Student: The target is the flagellar protein FliJ from Micrococcales: MQRLFPLAGLLRLRHLEQDRAAGELAEAHHRSRMLEDRRARTREQLHGSLGNPTNVRGLNALAAARASSRSMLADLDALGRTHATALASAQAAFATARAASIALEKLEVRHTEAVRAEDLREEQAVLDEISATRWHRDRTESETEGRDA

The starting design is a 74-residue minibinder: ESEREIMEEVIETAKKALEIFKDNPDHKDIVDDALSKANKMEKLVKTSKNPDGLIPHFAKFFEEMVEAIRELRS

Structure prediction before any mutation:
């Protein structure tokens, strides 16, 4: 059994990649929240246009404002789909990086425990050999002394 | 939690991540190749009598999945 975890260098690189993916995910979340806020304000502007036009010029101005708000909302809806795709992509990359980091950490712990267990077995085997040697020496000495008597 | 269970969890996560990219036909070759590798690794993990011996193969598989996802995102 190798004493060093064979993937230790890779684990360090995976932690760096996980951190990068987490940052990208946070940025994607931020952009999505900012866009949703903008969509909500635009929608409120469209539905909250309560001008009281009293002439044709006023009616035309209100209609133009509403058309502009509808056009902006359509643009924001399209951008929202793009941001949703980017967010899902960032979530997938982070989930994969995190799962791999966790798995490699768990496998490293198991490797360390296996090396420790092997070291303890070797130490016990040495101690058992020492005890068996002393037992044989003590037995031989006792038998020799008893026969001299 | 066994080494087999640890490996299977990562394989499943990678498969779920790859599903995000299946809707774009430009990704088809990369996704199909990555899923094929994931299915092969999954079979090895499920049928292996010595999961500890698979750790280097699993590490190579993991590198391939991270690279595939990076390419799909580029």
């Amino acid at each position: 059994m190798q004493r060093l975890f064979p993937l230790a260098g890779l684990l360090r690189l995976r932690h760096l990649e996980q951190d990068r993916a987490a940052g990208e995910l946070a940025e994607a979340h931020h952009r999505s929240r900012m866009l949703e806020d903008r969509r909500a304000r635009t929608r409120e502007q469209l539905h909250g246009s309560l001008g009281n036009p009293t002439n044709v010029r006023g009616l035309n101005a209100l209609a133009a404002a509403r058309a502009s708000s509808r056009s902006m909302l359509a643009d924001l809806d399209a951008l929202g789909r793009t941001h949703a795709t980017a967010l899902a992509s960032a979530q997938a990359a982070f989930a994969t990086a995190r799962a791999a980091s966790i798995a490699l950490e768990k496998l490293e712990v198991r490797h360390t425990e296996a090396v420790r267990a092997e070291d303890l077995r070797e130490e016990q085997a040495v101690l058992d050999e020492i005890s068996a040697t002393r037992w044989h020496r003590d037995r031989t000495e006792s038998e020799t002394e008893g026969r001299d008597a | 939690e066994s080494e087999r269970e640890i490996m299977e969890e990562v394989i499943e996560t990678a498969k779920k991540a790859l599903e995000i990219f299946k809707d774009n036909p430009d990704h088809k070759d990369i996704v199909d190749d990555a899923l094929s590798k994931a299915n092969k690794m999954e079979k090895l993990v499920k049928t292996s009598k010595n999961p500890d011996g698979l750790i280097p193969h699993f590490a190579k598989f993991f590198e391939e999945m991270v690279e595939a996802i990076r390419e799909l995102r580029s």

What does the site look like?

Tutor: It is mostly helical. One stretch of the target runs from Pro6 to Glu24, with leucines and charged residues. The other runs from Ala88 to Arg110, rich in alanine and ending in basic and hydrophobic side chains. Every structure and every gain or loss here is computed, not measured. The starting binder has no reliable pose.

Student: Which way does binding move with Phe62Trp/Arg70Tyr in the binder?

Tutor: Predicted binding deteriorates. Both swaps put large aromatics in helix 3, and one removes a positive charge. Neither design has a reliable pose, so contacts cannot explain the drop.

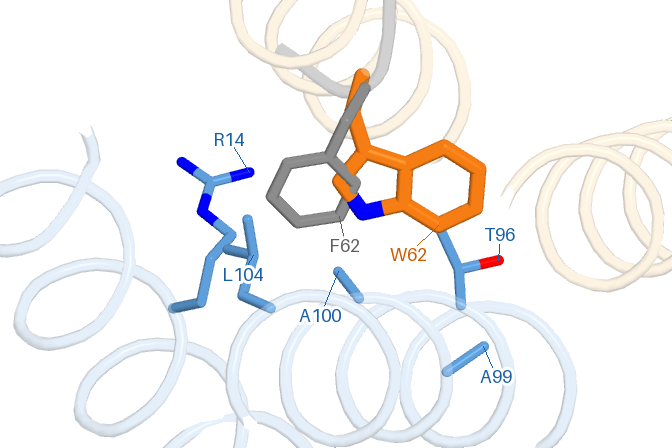
Phe62Trp near target Arg14, Ala100 and Leu104, with the old side chain gray, the new one orange and target residues blue. In every panel, a dashed line is a polar contact in that particular model; only those that persist from model to model count as bonds in the text.

Student: Does Ala14Lys/Val66Leu leave affinity intact?

Tutor: No, predicted affinity drops. Helix 1 gains a long, charged side chain and helix 3 a larger hydrophobic one. The pose stays uncertain, and their effects cannot be separated.

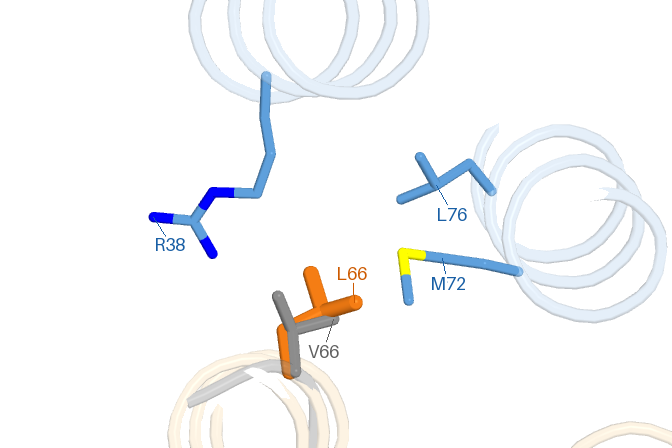
Val66Leu near target Arg38, Met72 and Leu76, with the old binder laid onto the new pose.

Student: Does Arg70Lys favour or disfavour binding?

Tutor: It is predicted to disfavour binding. Lysine keeps the charge in helix 3 but offers fewer hydrogen-bond donors. Without a trustworthy pose, I cannot say whether that matters.

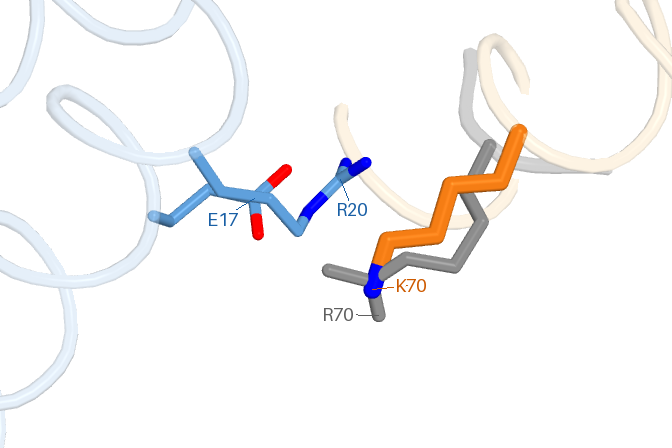
Arg70Lys beside target Glu17 and Arg20.

Student: What direction does Ile6Glu take?

Tutor: Downward, in the prediction. A hydrophobic side chain in helix 1 becomes acidic, which would be costly if buried, but the placement is too uncertain to tell.

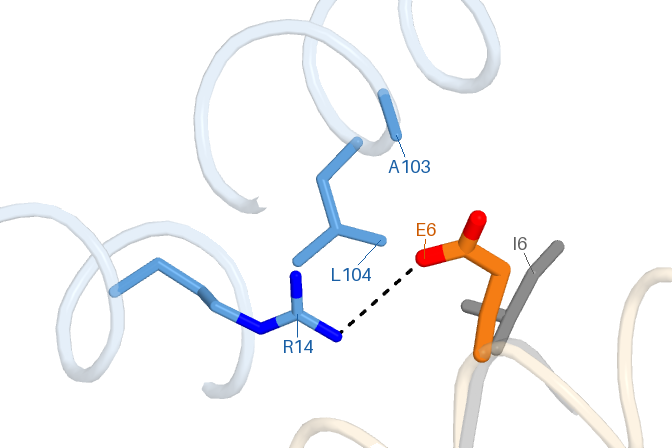
Ile6Glu near target Arg14, Ala103 and Leu104, with the old binder laid onto the new pose.

Student: Is affinity preserved with Arg70Ala?

Tutor: No, computed affinity falls, again without a dependable pose. Keeping the charge with lysine and removing it with alanine both lose, hinting that arginine itself is useful here.

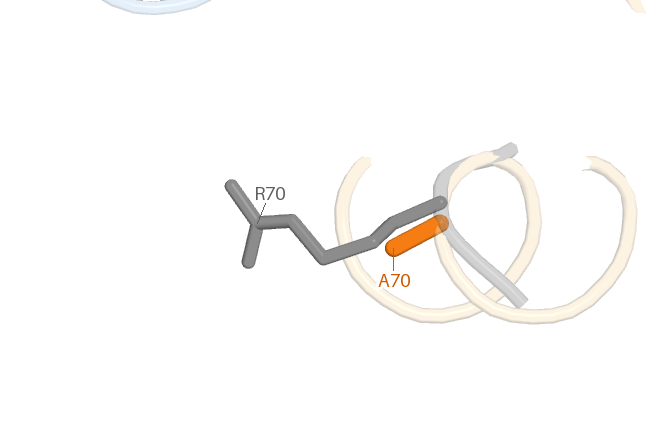
Arg70Ala, with the old binder laid onto the new pose and no target residue close enough to draw.

Student: Does Glu1Asp/Thr13Phe help or hinder?

Tutor: It hinders predicted binding. The acid in the opening loop shortens, and helix 1 gains an aromatic ring. No reliable contacts explain the result.

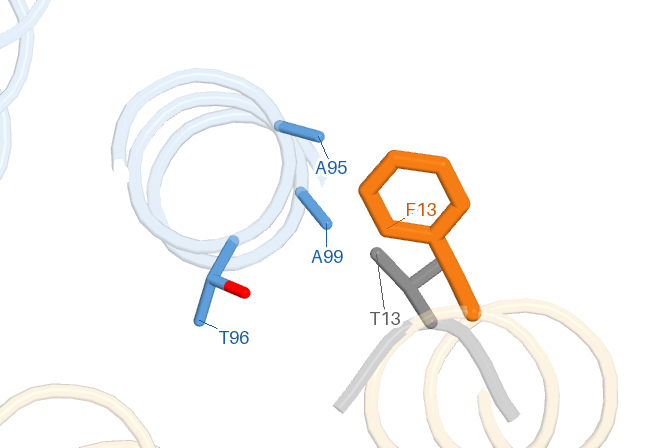
Thr13Phe beside target Ala95, Thr96 and Ala99.

Student: How does binding respond to Ala59Met?

Tutor: It is expected to weaken. Methionine needs more room on helix 3, but the pose remains unresolved, so crowding is only a guess. The starting design is still the running best.

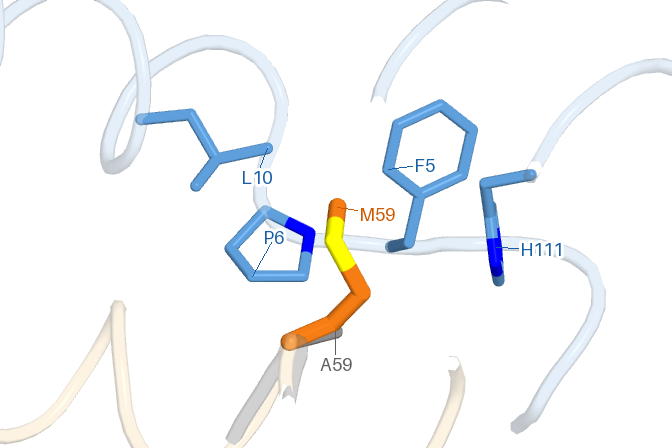
Ala59Met near target Phe5, Pro6, Leu10 and His111, with the old binder laid onto the new pose.

Student: Does affinity stay the same with Glu3Asp/Ile20Val?

Tutor: No, predicted affinity increases, and a well-defined pose appears. Both swaps shorten helix 1 side chains while keeping their character. Binder Asp3 lies against target Leu107 and Arg110, forming a salt bridge with the arginine, while binder Val20 rests on target Ala88. Shorter side chains may let the helix sit closer, though neither swap can be credited alone. Both carry forward in the running best.

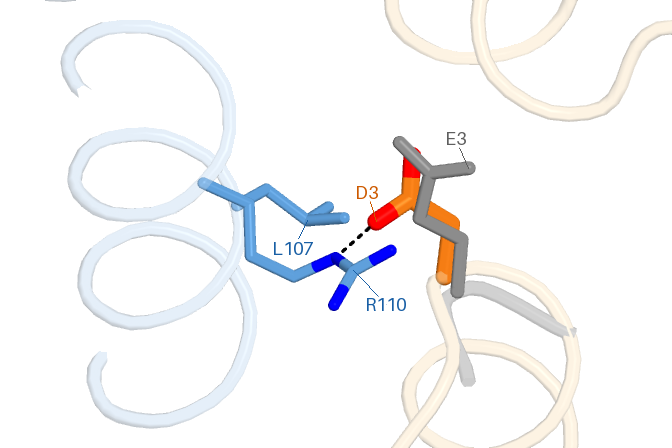
Glu3Asp beside target Leu107 and Arg110.

Student: Is Ala59Gly favourable or unfavourable?

Tutor: It strongly favours predicted binding. Binder Ala59 sits against target Leu7, with a backbone hydrogen bond to Arg14. Glycine loses that bond and only grazes Leu7 and Leu10, but binder Ile55 gains contact with target Pro6. Glycine usually destabilizes a helix, yet here removing the methyl group probably lets helix 3 settle more snugly. It joins the running best.

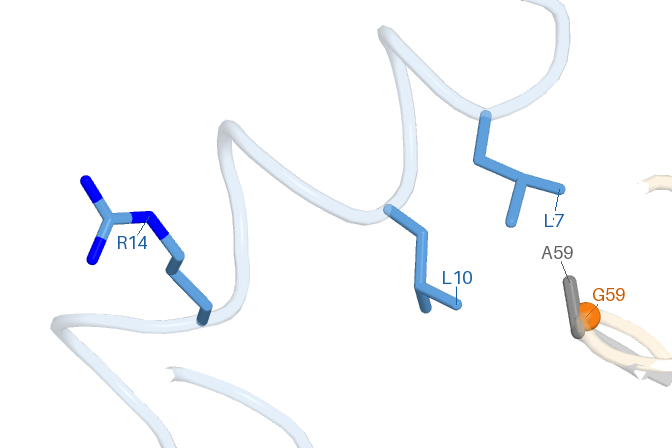
Ala59Gly beside target Leu7, Leu10 and Arg14.

Student: Which way does Ser2Trp/Asp3Ile send binding?

Tutor: Sharply down in the prediction, and the pose becomes unreliable. Binder Ser2 only brushes target Arg110, whereas Asp3 pairs with it and contacts Leu107. Isoleucine cannot make that salt bridge, a plausible cause, although the bulky tryptophan may contribute.

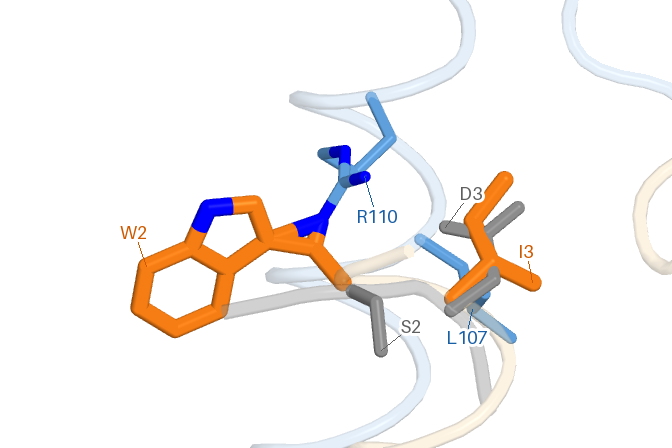
Ser2Trp/Asp3Ile beside target Leu107 and Arg110.

Student: Does Glu1Trp/Arg73Tyr maintain affinity?

Tutor: No, predicted affinity drops steeply, leaving no dependable pose. Binder Glu1 forms a salt bridge with target Lys106 and a backbone hydrogen bond to Arg110. Binder Arg73, in helix 3, pairs with target Glu24, hydrogen-bonds to Ser89 and lies along Ser89, Ala90 and Ala93. Neutral aromatics remove a charge pair at each end of the interface, and either loss could matter.

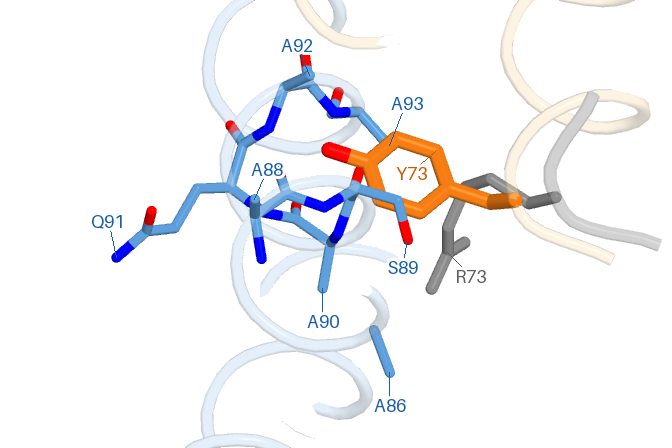
Arg73Tyr near target Ser89, Ala90 and Ala93, with the variant laid onto the earlier design's pose.

Student: Does Gly59Ile work for or against binding?

Tutor: Heavily against, by the prediction. Where glycine skims target Leu7 and Leu10, isoleucine presses on both and on Leu104. Meanwhile binder Ile55 loses target Phe5, Pro6 and Leu7. The branched side chain seems to wedge the helix away, so extra local contact comes at a neighbour's expense.

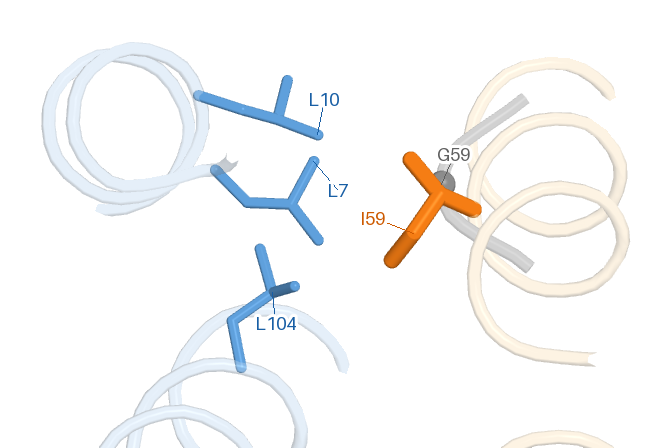
Gly59Ile beside target Leu7, Leu10 and Leu104.

Student: What is the direction for Glu1Arg?

Tutor: Predicted binding deteriorates greatly, and the pose is no longer clear. The swap replaces the acidic partner of target Lys106 with a positive charge, also near Arg110. Attraction probably turns into repulsion.

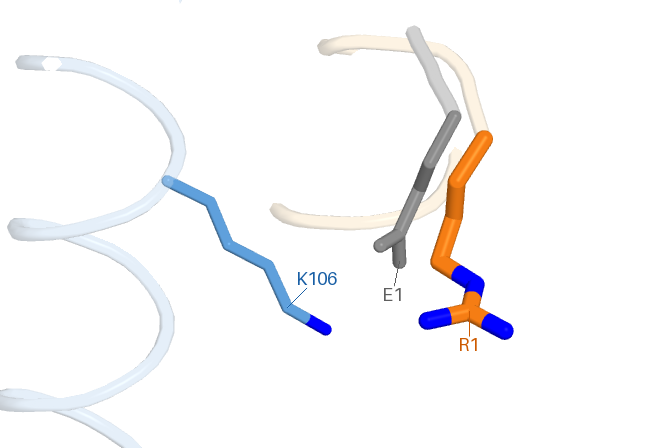
Glu1Arg beside target Lys106.

Student: Does affinity hold with Phe21Leu?

Tutor: No, computed affinity falls a long way, with no secure pose. Binder Phe21, in helix 1, rests on target Ser89. That modest contact hardly explains so large a loss; the ring may also support the binder's own fold.

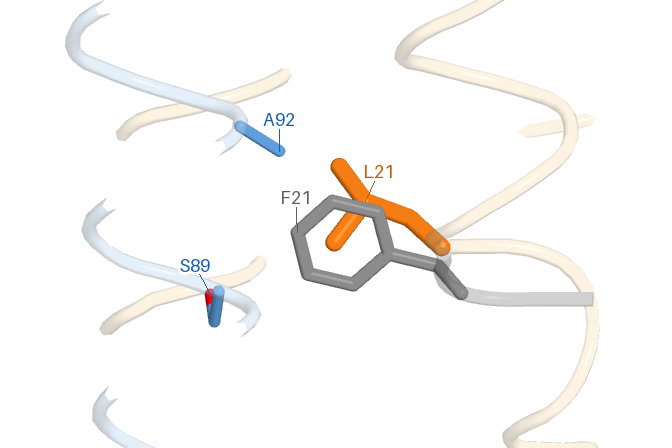
Phe21Leu beside target Ser89 and Ala92.

Student: Does Ile69Pro favour binding or disfavour it?

Tutor: It is predicted to disfavour it strongly, and the pose becomes uncertain. Binder Ile69 covers target Ala93 and Thr96. Proline has less reach and lacks the backbone NH a helix needs, so it probably distorts helix 3 as well.

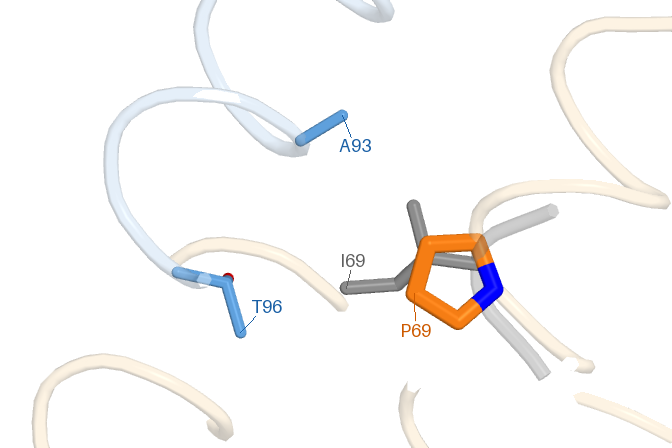
Ile69Pro near target Ala93 and Thr96, with the variant laid onto the earlier design's pose.

Student: Where does Gly59Leu take binding?

Tutor: Far downward in the prediction, with no reliable pose. Leucine branches further from the backbone than isoleucine, yet also loses badly. Together with the methionine and alanine results, this suggests there is little room beside target Leu7 and Leu10.

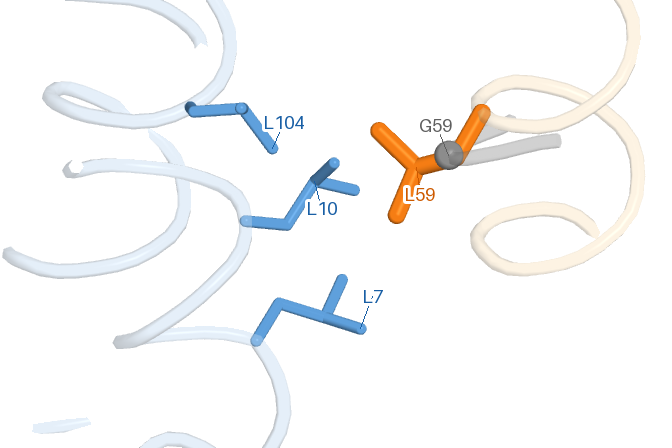
Gly59Leu beside target Leu7, Leu10 and Leu104.

Student: Is affinity unchanged by Glu1Tyr?

Tutor: No, expected affinity drops sharply, and the pose is unresolved. Tyrosine cannot form the salt bridge to target Lys106. Since a neutral residue loses as well as arginine, the missing acid may be enough to explain both.

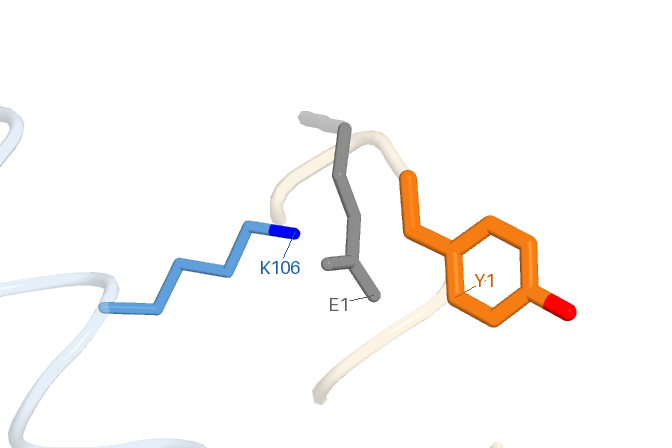
Glu1Tyr beside target Lys106.

Student: Does Phe62Leu aid or impair binding?

Tutor: It aids predicted binding. Binder Phe62 contacts target Leu10 and Ala100; leucine keeps Ala100 and trades Leu10 for Leu104. Binder Ile55 loses target Phe5 but gains Leu107, binder Phe58 gains target Ala103, and binder Val66 gains target Arg14. The smaller hydrophobic side chain appears to let helix 3 fit better along its length. The swap is kept.

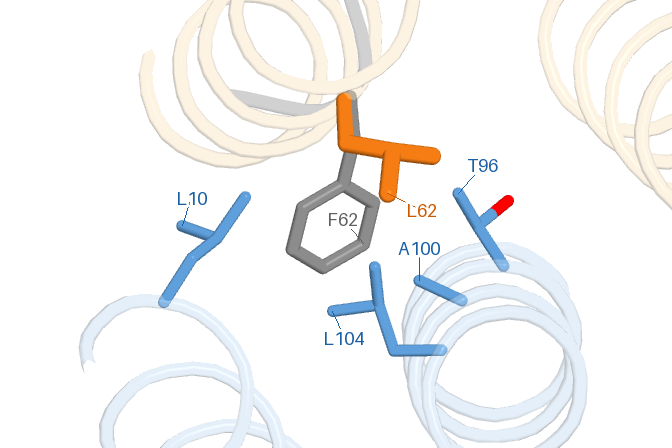
Phe62Leu beside target Leu10, Thr96, Ala100 and Leu104.

Student: Which design is best overall?

Tutor: The one carrying Glu3Asp/Ile20Val/Ala59Gly/Phe62Leu. It is predicted to bind far better than the start, with a confidently modelled interface.

Its sequence is: ESDREIMEEVIETAKKALEVFKDNPDHKDIVDDALSKANKMEKLVKTSKNPDGLIPHFGKFLEEMVEAIRELRS

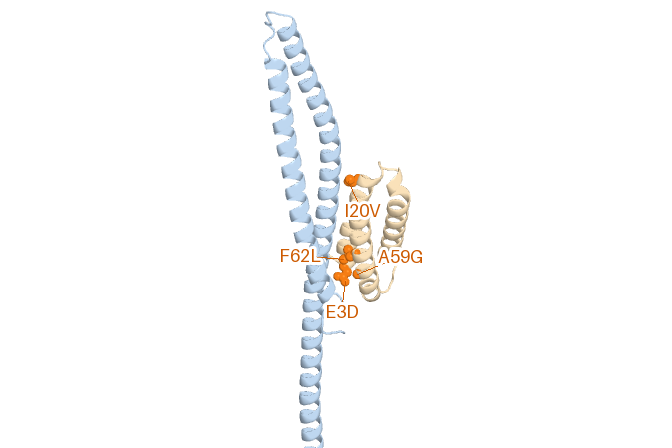
The whole final complex, with the target pale blue, the binder pale orange and the side chains that differ from the start as orange spheres.

Student: So what does this target want from a binder?

Tutor: The predictions favour two close-fitting, largely hydrophobic helical faces with complementary charges at either end. On binder helix 1, Ile6, Val10, Thr13, Ala17, Val20 and Phe21 follow the target's alanine-rich helix from Leu107 back to Ala88. On helix 3, Ile55, Phe58, Leu62, Val66 and Ile69 span both target stretches. Binder position 59 does best with glycine, 62 prefers leucine to phenylalanine, and 21 prefers the reverse.

At one end, the predictions favour acids at binder positions 1 and 3, facing target Lys106 and Arg110. At the other, binder Arg70 and Arg73 pair with target Glu17 and Glu24, although Arg70 also sits near the like charge of target Arg20. The evidence is firmest at position 1, since swaps at 3 and 73 come only in pairs and those at 70 lack a reliable pose.

The predictions argue against giving up those charge pairs, putting proline in helix 3, or adding bulk at position 59, where the target seems to need room.